Edits to an antibody Fv against the RimO TRAM domain

The target is the TRAM domain of RimO, the ribosomal protein uS12 methylthiotransferase of Protochlamydia amoebophila.

Target sequence: KKMIGKKIAVVVEGYHPETELLMIGRHTGQCPDIDGQVLINDGRKVKAFGEIYTVEITDVADYDLVGHVI

Starting Fv, numbered sequentially along each chain: VH: QVQLVQSGGEVKKPGASVKVSCKASGYTDDGSYTSWVRQAPGQGLEWMGWIFDYIPHAKYAQKVQGRVSMTIDTHTSTANMELRSLRSDDTAVYYCAKSDLGIFTLSDEEDSYVWGQGTTVTVSS VL: DVVMTQSPLSLPVTLGQPASISCRSSQSLLNVLGKYLLSWFQQRPGQSPRRLIYKASNRASGVPDRFSGSGSGTDFTLKISRVEAEDVGVYYCMQDVKSSFTFGGGTKVEIK

Folding the sequences together gives this model.
Amino acid sequence: KKMIGKKIAVVVEGYHPETELLMIGRHTGQCPDIDGQVLINDGRKVKAFGEIYTVEITDVADYDLVGHVI
Amino acid sequence: QVQLVQSGGEVKKPGASVKVSCKASGYTDDGSYTSWVRQAPGQGLEWMGWIFDYIPHAKYAQKVQGRVSMTIDTHTSTANMELRSLRSDDTAVYYCAKSDLGIFTLSDEEDSYVWGQGTTVTVSS
Amino acid sequence: DVVMTQSPLSLPVTLGQPASISCRSSQSLLNVLGKYLLSWFQQRPGQSPRRLIYKASNRASGVPDRFSGSGSGTDFTLKISRVEAEDVGVYYCMQDVKSSFTFGGGTKVEIK
């Protein structure tokens, strides 16, 4: 909620286990209020897993942040 | 806007392979998903699989698993679908489909689902 | 795989009258993002399919407002408020909540 609109650094780790049309990542340890995954609903700019991307947060799904790589 | 142009129709014998190509225009350098869908004469649409181009990963329908390979050449913006060990019931029109924004299912942005013109593959002895 | 069942299989309609097409899935189409991932496609005779509705109720760009989608869970409906001659064709629902997509069997709309 308060994170919506923020741009954070995320390590994009792989595809979501339930659907390969989502990617998942973890923020780089700077969000003590958020321990969940970052769900990537638009990974068009992701060229390799294990790399850091800037993600703009657009929503929250249960306990996870949702956003797209910019 | 994205336009998809597919390779021409083909006639094949049982046991052969076919390769259908799908060239996209209007690409950005963003990755995209390309789906392949076929339609046997007088039948409905059947999804065959999709491929994501920059981290090449493909998912295939169970009915064709083991006989299909999907690739994409990002240099030429061309997706390819190869179906091997052809049978008469593989006779169909084969379509490629792609989002005009590169991601077609879960993005926050609206996209159009763009389809190629179809490629007729006839498998007969 | 998620099984998609459409009804009716054939739908003769009178010009100017409404039409309603049902699609039922074997499991919920709600995804981890809280969206119903159900699309409707139209295939006019001799043409490639085109998408009419995405995420159950959103009309795709360029689709006339006489088309609307509704539904939740496992039950979804496509409605045409006033059928026109150009609406003849076969309509398919498709789920993409799983990365293995499935289509319904299709509903043929024709003018009687």
């Amino acid at each position: 909620k308060k994170m919506i609109g923020k741009k954070i650094a995320v390590v994009v780790e792989g595809y979501h286990p339930e659907t390969e049309l989502l990617m998942i990542g973890r923020h780089t340890g700077q969000c003590p209020d958020i321990d969940g995954q970052v769900l990537i609903n638009d990974g068009r700019k992701v060229k390799a897993f294990g790399e850091i991307y800037t993600v703009e947060i657009t929503d929250v799904a249960d306990y996870d942040l949702v956003g797209h790589v910019i | 806007q994205v336009q998809l142009v597919q390779s021409g129709g083909e006639v094949k014998k049982p046991g052969a392979s076919v390769k259908v190509s799908c060239k996209a225009s209007g690409y950005t350098d963003d990755g995209s998903y390309t789906s392949w869908v076929r339609q046997a004469p007088g039948q409905g649409l059947e999804w065959m699989g999709w491929i994501f181009d920059y981290i090449p990963h493909a998912k295939y329908a169970q009915k064709v698993q083991g006989r299909v390979s999907m690739t994409i050449d990002t240099h030429t913006s061309t997706a390819n679908m190869e179906l091997r060990s052809l049978r008469s019931d593989d006779t169909a029109v084969y379509y490629c489909a792609k989002s005009d924004l590169g991601i077609f299912t879960l993005s926050d942005e609206e996209d159009s689902y763009v389809w190629g013109q179809g490629t007729t593959v006839t498998v007969s002895s | 795989d998620v099984v998609m069942t459409q009804s009716p299989l054939s739908l003769p309609v009178t010009l100017g009258q409404p039409a309603s097409i049902s699609c039922r899935s074997s499991q919920s189409l709600l995804n981890v993002l809280g969206k119903y991932l159900l699309s409707w496609f139209q295939q006019r005779p001799g043409q490639s399919p085109r998408r009419l509705i995405y995420k159950a109720s959103n009309r795709a760009s360029g689709v006339p407002d006489r088309f609307s989608g509704s539904g939740s869970g496992t039950d979804f409906t496509l409605k045409i408020s006033r059928v026109e001659a150009e609406d003849v064709g076969v309509y398919y629902c498709m789920q993409d909540v799983k990365s293995s997509f499935t289509f319904g069997g299709g509903t043929k709309v024709e003018i009687k």

Every structure and outcome here comes from a model's prediction, not from an experiment.

1. The first edit is heavy-chain Asp30→Glu in CDR-H1, where the aspartate rests against target Arg44. Predicted binding is essentially unchanged, so the starting design remains the reference. The longer glutamate forms a salt bridge with Arg44 and reaches target Lys45, while light-chain contacts with target His16, Glu18 and Leu22 drop away. An exposed ion pair may gain little over contact with water.

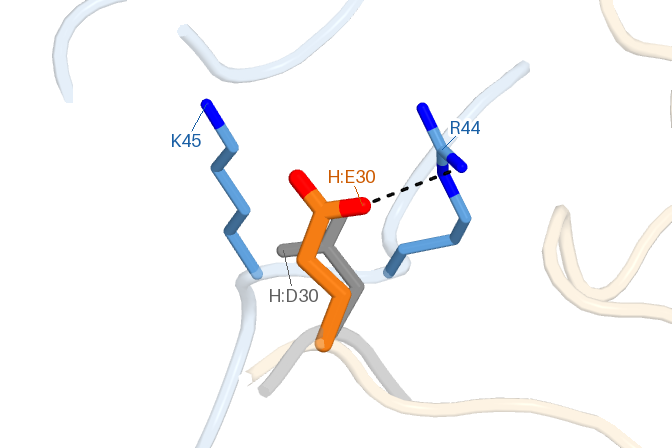
Heavy-chain Asp30→Glu near target Arg44 and Lys45, with the old side chain gray, the new one orange and target residues blue. Throughout, dashed lines are the polar contacts of just the one model drawn; some don't hold up in repeat predictions, and the text doesn't count them.

2. This mutant pairs heavy-chain Phe52→Tyr in CDR-H2 with light-chain Val32→Leu in CDR-L1. Phe52 grazes target Tyr15 and Met23, and Val32 lies against target His16 and Glu18. It scores level with the reference, which stays. Tyr52 meets Met23 and hydrogen-bonds to the target Gly43 backbone, while Leu32 trades Glu18 for target Leu22. Losses elsewhere, including the salt bridge from heavy-chain Lys59 to target Glu20, may offset the gains.

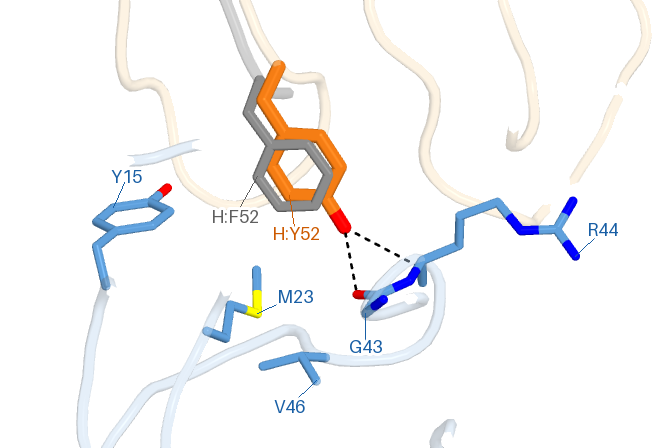
Heavy-chain Phe52→Tyr with target Tyr15, Met23 and Gly43.

3. Heavy-chain Tyr33→Phe comes with heavy-chain Ile55→Glu. Tyr33, in CDR-H1, contacts target Leu21; Ile55, in CDR-H2, covers target Val46 through Phe49 and makes a backbone hydrogen bond to target Tyr15. The pair is predicted to bind about as tightly as the reference and is not kept. Phe33 has no stable contact, and Glu55 holds Ala48 and Phe49, hydrogen-bonding to the latter's backbone. New CDR-H3 contacts with target Glu20 and Arg44 may compensate.

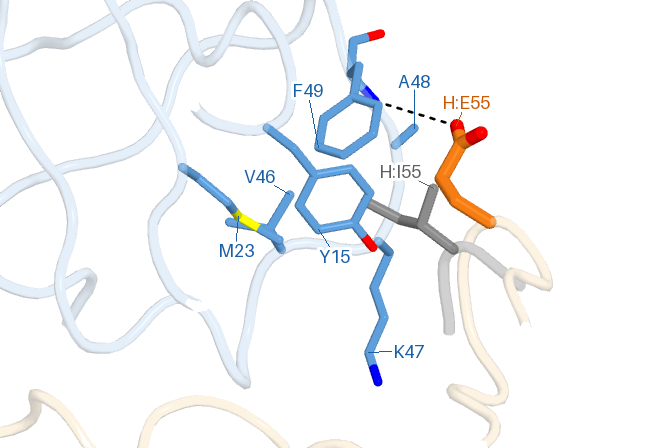
Heavy-chain Ile55→Glu beside target Tyr15 and Val46 through Phe49.

4. Two acids become hydrophobic: heavy-chain Asp30→Phe, at the contact with target Arg44, and heavy-chain Asp108→Leu, at a CDR-H3 position with no consistent contact. Predicted binding hardly moves, and the reference stands. Neither new side chain engages the target. Together with mutant 1, this suggests that little depends on position 30.

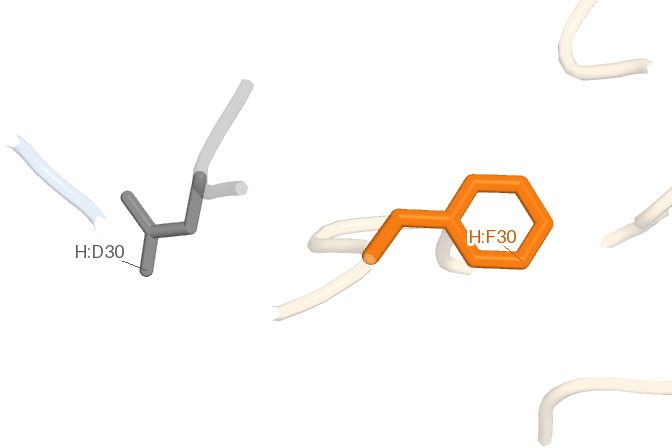
Heavy-chain Asp30→Phe, with the old binder superposed on the new pose and no target residue near enough to draw.

5. In CDR-H3, heavy-chain Leu101→Phe is combined with heavy-chain Gly102→Ser. Leu101 leans on target Arg44, which Gly102 only brushes. The mutant scores alongside the reference and is set aside. Phe101 keeps the arginine contact, and Ser102 skims target Asn41. Light-chain Lys98 gains a salt bridge to target Glu18, evidently not enough here to shift the prediction.

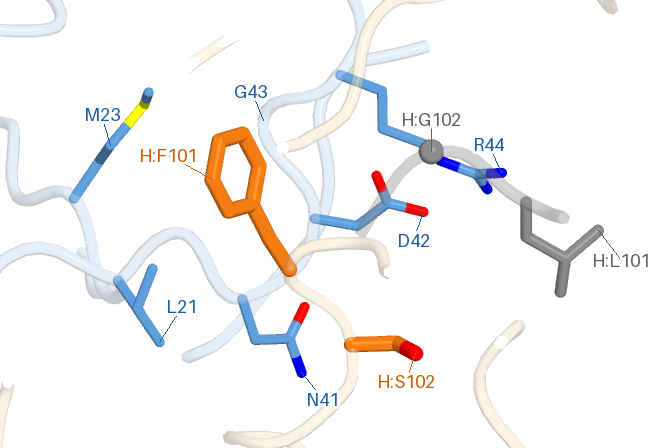
Heavy-chain Leu101→Phe and Gly102→Ser near target Asn41 through Arg44, with the old binder overlaid on the new pose.

6. Next come heavy-chain Phe52→Leu and, in CDR-L3, light-chain Val97→Ala. Both old residues make only glancing contact, Phe52 with target Tyr15 and Met23, and Val97 with target Thr19. This mutant is predicted to bind far more tightly and becomes the reference.

The new side chains also touch only lightly, but their neighbors rearrange. Light-chain Lys98 forms a salt bridge with target Glu18, and light-chain Ser99 hydrogen-bonds to the backbones of Glu18 and target Glu20, while heavy-chain Ile55 leaves target Val46, Lys47 and Phe49. Trimming bulk plausibly lets CDR-L3 settle against this acidic loop, though neither edit can be credited alone.

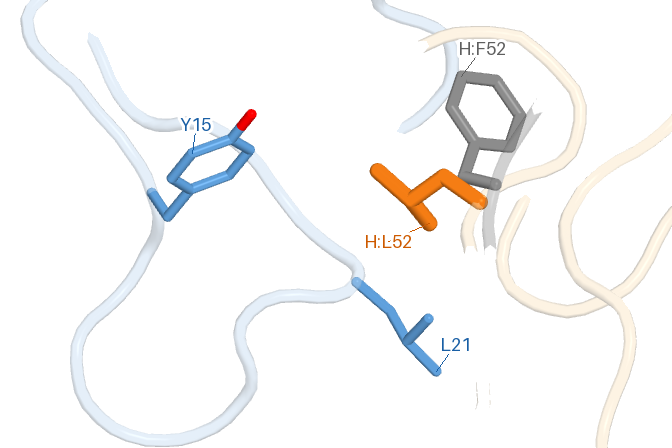
Heavy-chain Phe52→Leu near target Tyr15 and Leu21, with the old binder superposed on the new pose.

7. Heavy-chain Tyr54→Trp and His57→Tyr enlarge two CDR-H2 rings. Tyr54 sits on target Gly43 and Arg44; His57 contacts target Tyr15 and Glu20 and hydrogen-bonds to the glutamate. Predicted binding is weaker, and both edits are dropped. The new rings keep those partners, but light-chain Lys98 loses its salt bridge and light-chain Ser99 its bond to the Glu20 backbone. The added bulk may displace CDR-L3 indirectly.

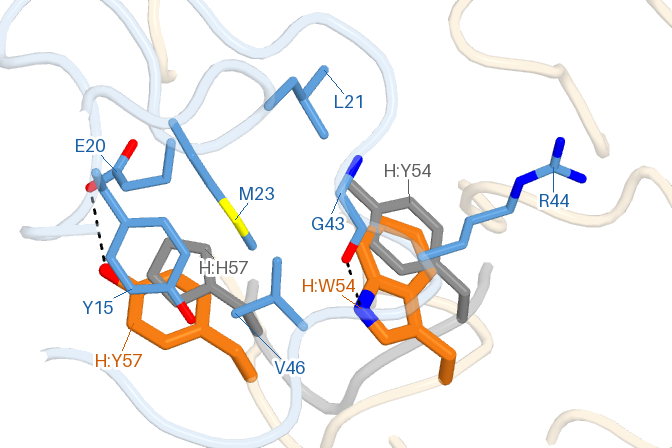
Heavy-chain Tyr54→Trp and His57→Tyr with target Tyr15, Glu20, Gly43 and Arg44.

8. Heavy-chain Tyr54→Glu replaces the ring on target Gly43 and Arg44, while heavy-chain Thr105→His alters a CDR-H3 residue just within reach of target Asn41. The mutant scores below the reference and is discarded. His105 finds target Leu21, but Glu54 scarcely meets Arg44 despite their opposite charges. Losing a flat surface against that loop is a likely cost, although the edits are not separated.

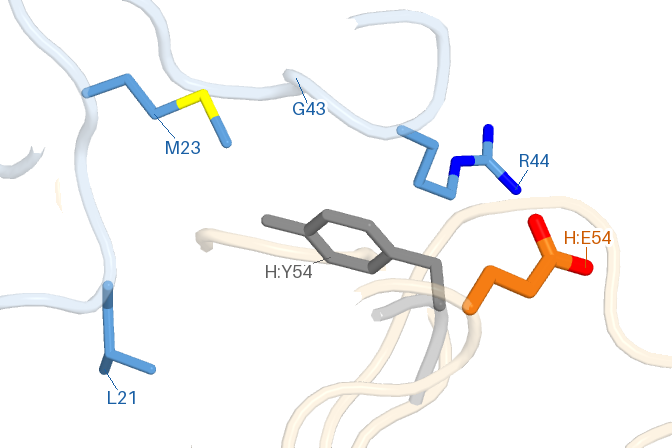
Heavy-chain Tyr54→Glu near target Gly43 and Arg44.

9. Here the edits are heavy-chain Leu52→Pro and light-chain Ala97→Leu. Leu52 lightly touches target Tyr15 and Leu21, as Ala97 does target Glu18 and Thr19. Predicted binding is much weaker, so the reference is retained. The complex cannot be placed reliably, leaving no contacts to interpret. Proline could distort CDR-H2, leucine could crowd the target loop, or both.

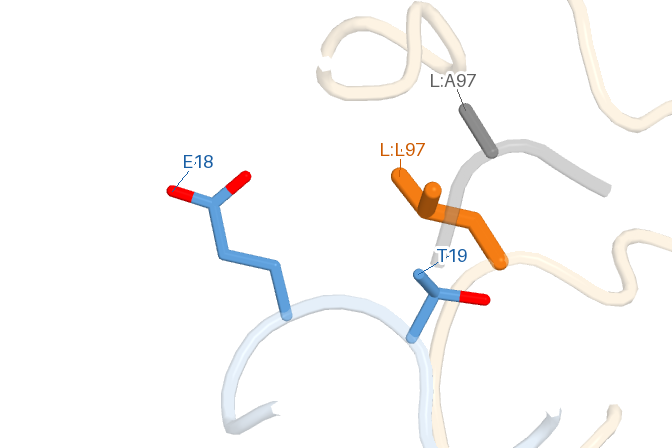
Light-chain Ala97→Leu with target Glu18 and Thr19.

10. Heavy-chain Tyr54→Phe removes just the hydroxyl from the ring lying on target Gly43 and Arg44. The mutant scores about the same as the reference, which is kept. Phenylalanine preserves both contacts, suggesting that the ring does the work and the hydroxyl is dispensable.

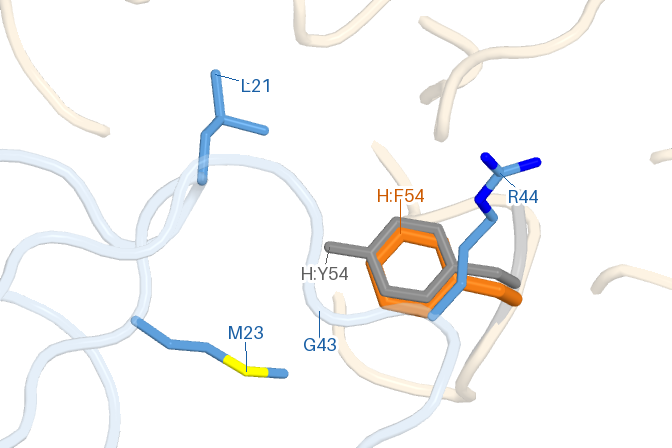
Heavy-chain Tyr54→Phe against target Gly43 and Arg44.

11. Light-chain Val32→Lys puts a charge where valine now touches target His16, Glu18 and Leu39. It is predicted to bind more weakly and is not carried forward. Lysine makes a salt bridge to Glu18 but gives up the valine's packing. Since leucine was tolerated in mutant 2, this site seems to prefer a nonpolar side chain.

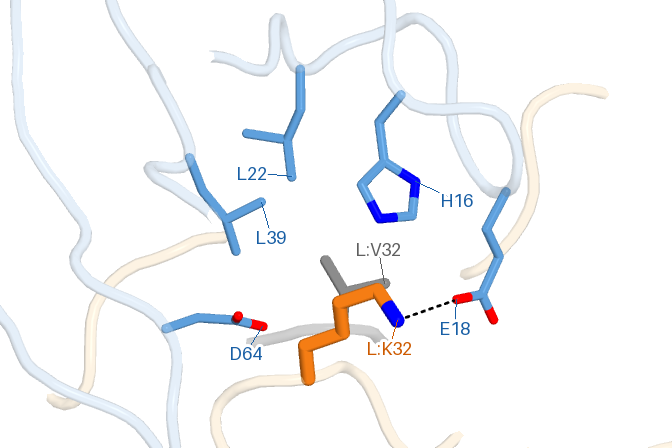
Light-chain Val32→Lys among target His16, Glu18 and Leu39.

12. Light-chain Ala97→Pro and Lys98→His change adjacent CDR-L3 residues. Ala97 skirts target Glu18 and Thr19, and Lys98 forms the salt bridge with Glu18. The pair scores below the reference and is left behind. Pro97 touches much as alanine did, but the shorter, mostly neutral histidine hardly reaches Glu18. The lost ion pair is a plausible cause, though proline may also strain the loop.

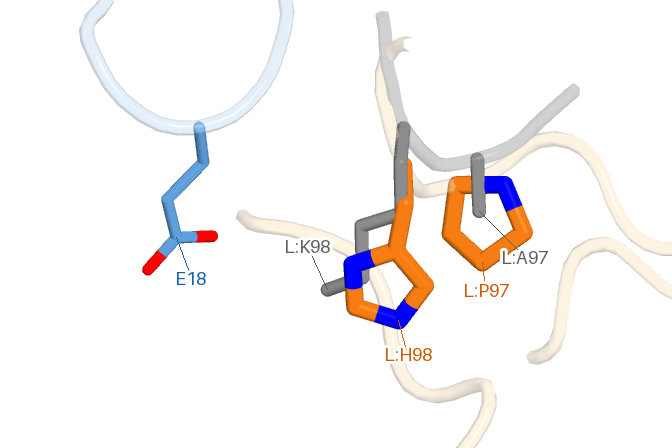
Light-chain Lys98→His and Ala97→Pro beside target Glu18.

13. Heavy-chain Gly31→Ala adds a methyl group in CDR-H1, where glycine makes marginal contact with target Arg44. Predicted binding is stronger, and this mutant takes over as the reference. Ala31 nestles against target Asp42 and Arg44, and heavy-chain Leu52 now rests on target Leu21. The methyl probably fills a small gap and may also stiffen the loop.

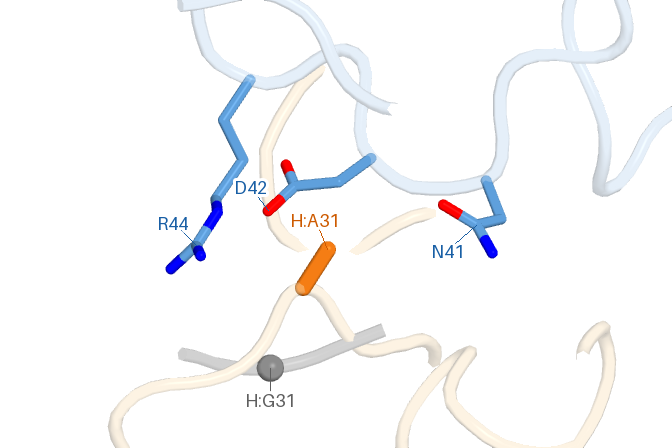
Heavy-chain Gly31→Ala next to target Asn41, Asp42 and Arg44.

14. Heavy-chain Ile55→Phe is paired with heavy-chain Ser99→Gly. By now Ile55 only grazes target Tyr15, and this CDR-H3 serine has no persistent target contact. The mutant scores above the reference and replaces it. Phe55 spreads across target Tyr15, Met23, Val46 and Phe49, a hydrophobic patch well suited to an aromatic ring. That is the likelier source of the gain, but Gly99, while making no stable contact, could affect the shape of CDR-H3.

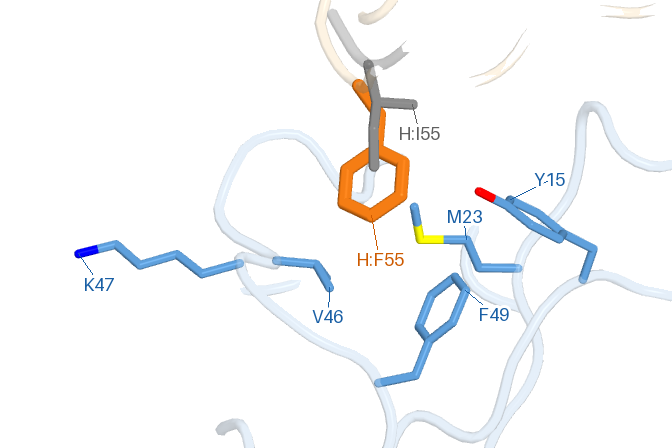
Heavy-chain Ile55→Phe with target Tyr15, Met23, Val46 and Phe49.

15. Heavy-chain Ala58→Thr changes a CDR-H2 residue with no regular partner on the target. There is no appreciable change in predicted binding, and alanine stays. Threonine finds no partner either, which probably explains the indifference.

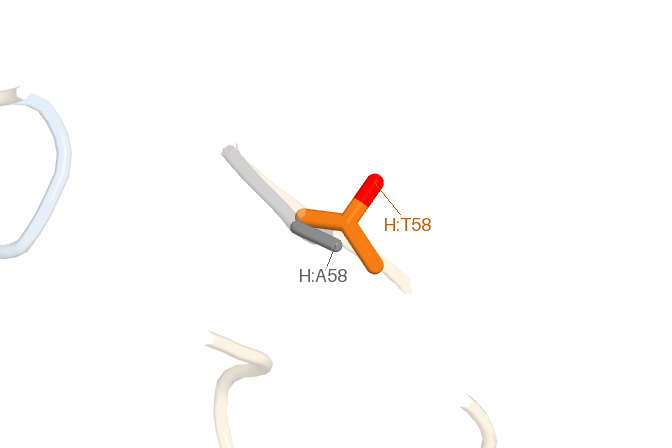
Heavy-chain Ala58→Thr, with no target residue close enough to show.

16. Heavy-chain His57→Asn removes the ring that lies against target Tyr15 and Glu20 and hydrogen-bonds to the latter. This mutant is predicted to bind more weakly, so histidine is retained. Asn57 still meets Tyr15 and bonds to the Glu20 backbone, but no longer packs against Glu20. Light-chain Ser99 loses its packing and backbone bond there too, as it lost that bond in mutant 7. Histidine may be the size that lets both chains engage this residue.

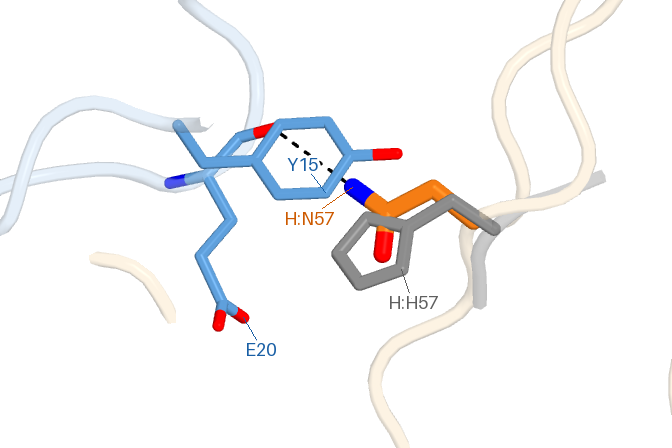
Heavy-chain His57→Asn beside target Tyr15 and Glu20.

The best design overall is mutant 14, which carries heavy-chain Gly31→Ala, Phe52→Leu, Ile55→Phe and Ser99→Gly, plus light-chain Val97→Ala. It is predicted to bind far more tightly than the starting Fv, with a confidently modelled interface.

Final sequence: VH: QVQLVQSGGEVKKPGASVKVSCKASGYTDDASYTSWVRQAPGQGLEWMGWILDYFPHAKYAQKVQGRVSMTIDTHTSTANMELRSLRSDDTAVYYCAKGDLGIFTLSDEEDSYVWGQGTTVTVSS VL: DVVMTQSPLSLPVTLGQPASISCRSSQSLLNVLGKYLLSWFQQRPGQSPRRLIYKASNRASGVPDRFSGSGSGTDFTLKISRVEAEDVGVYYCMQDAKSSFTFGGGTKVEIK

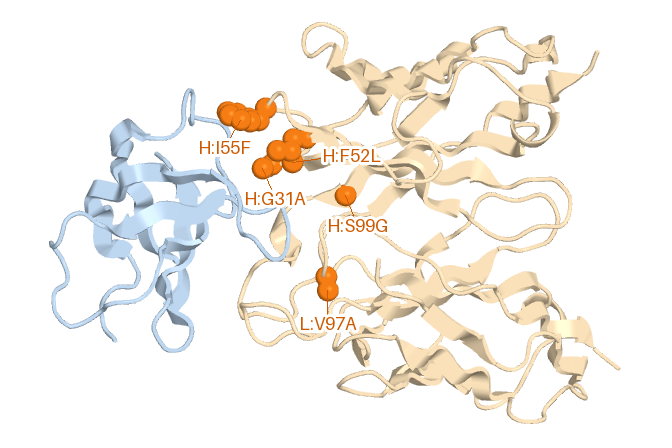
The final complex, with the target pale blue, the binder pale orange and side chains that differ from the start shown as orange spheres.

The predictions favor a binder that grips the target's His16–Leu22 loop with both chains. Light-chain Lys98 supplies a positive charge for target Glu18, light-chain Ser99 hydrogen-bonds to the loop backbone, and heavy-chain His57 holds target Glu20. Target Leu21 is surrounded by hydrophobic side chains: heavy-chain Tyr33, Trp50, Leu52, Leu101 and Phe104, and light-chain Phe101. Light-chain 32 is best left nonpolar, against target His16 and Leu39.

Beside that loop, the models favor phenylalanine at heavy-chain 55 for the patch around target Tyr15, Met23, Val46 and Phe49. The target's Asp42–Arg44 stretch suits alanine at heavy-chain 31 and tyrosine or phenylalanine at heavy-chain 54. The largest predicted gain comes with leucine at heavy-chain 52 and alanine at light-chain 97, introduced together.

The predictions argue against trading packing for charge at light-chain 32 or heavy-chain 54, enlarging heavy-chain 54 and 57 together, or replacing heavy-chain His57 or light-chain Lys98. Proline at heavy-chain 52 with leucine at light-chain 97 is strongly disfavored. Some of these cautions rest on paired edits, so they apply most firmly to the combinations tried.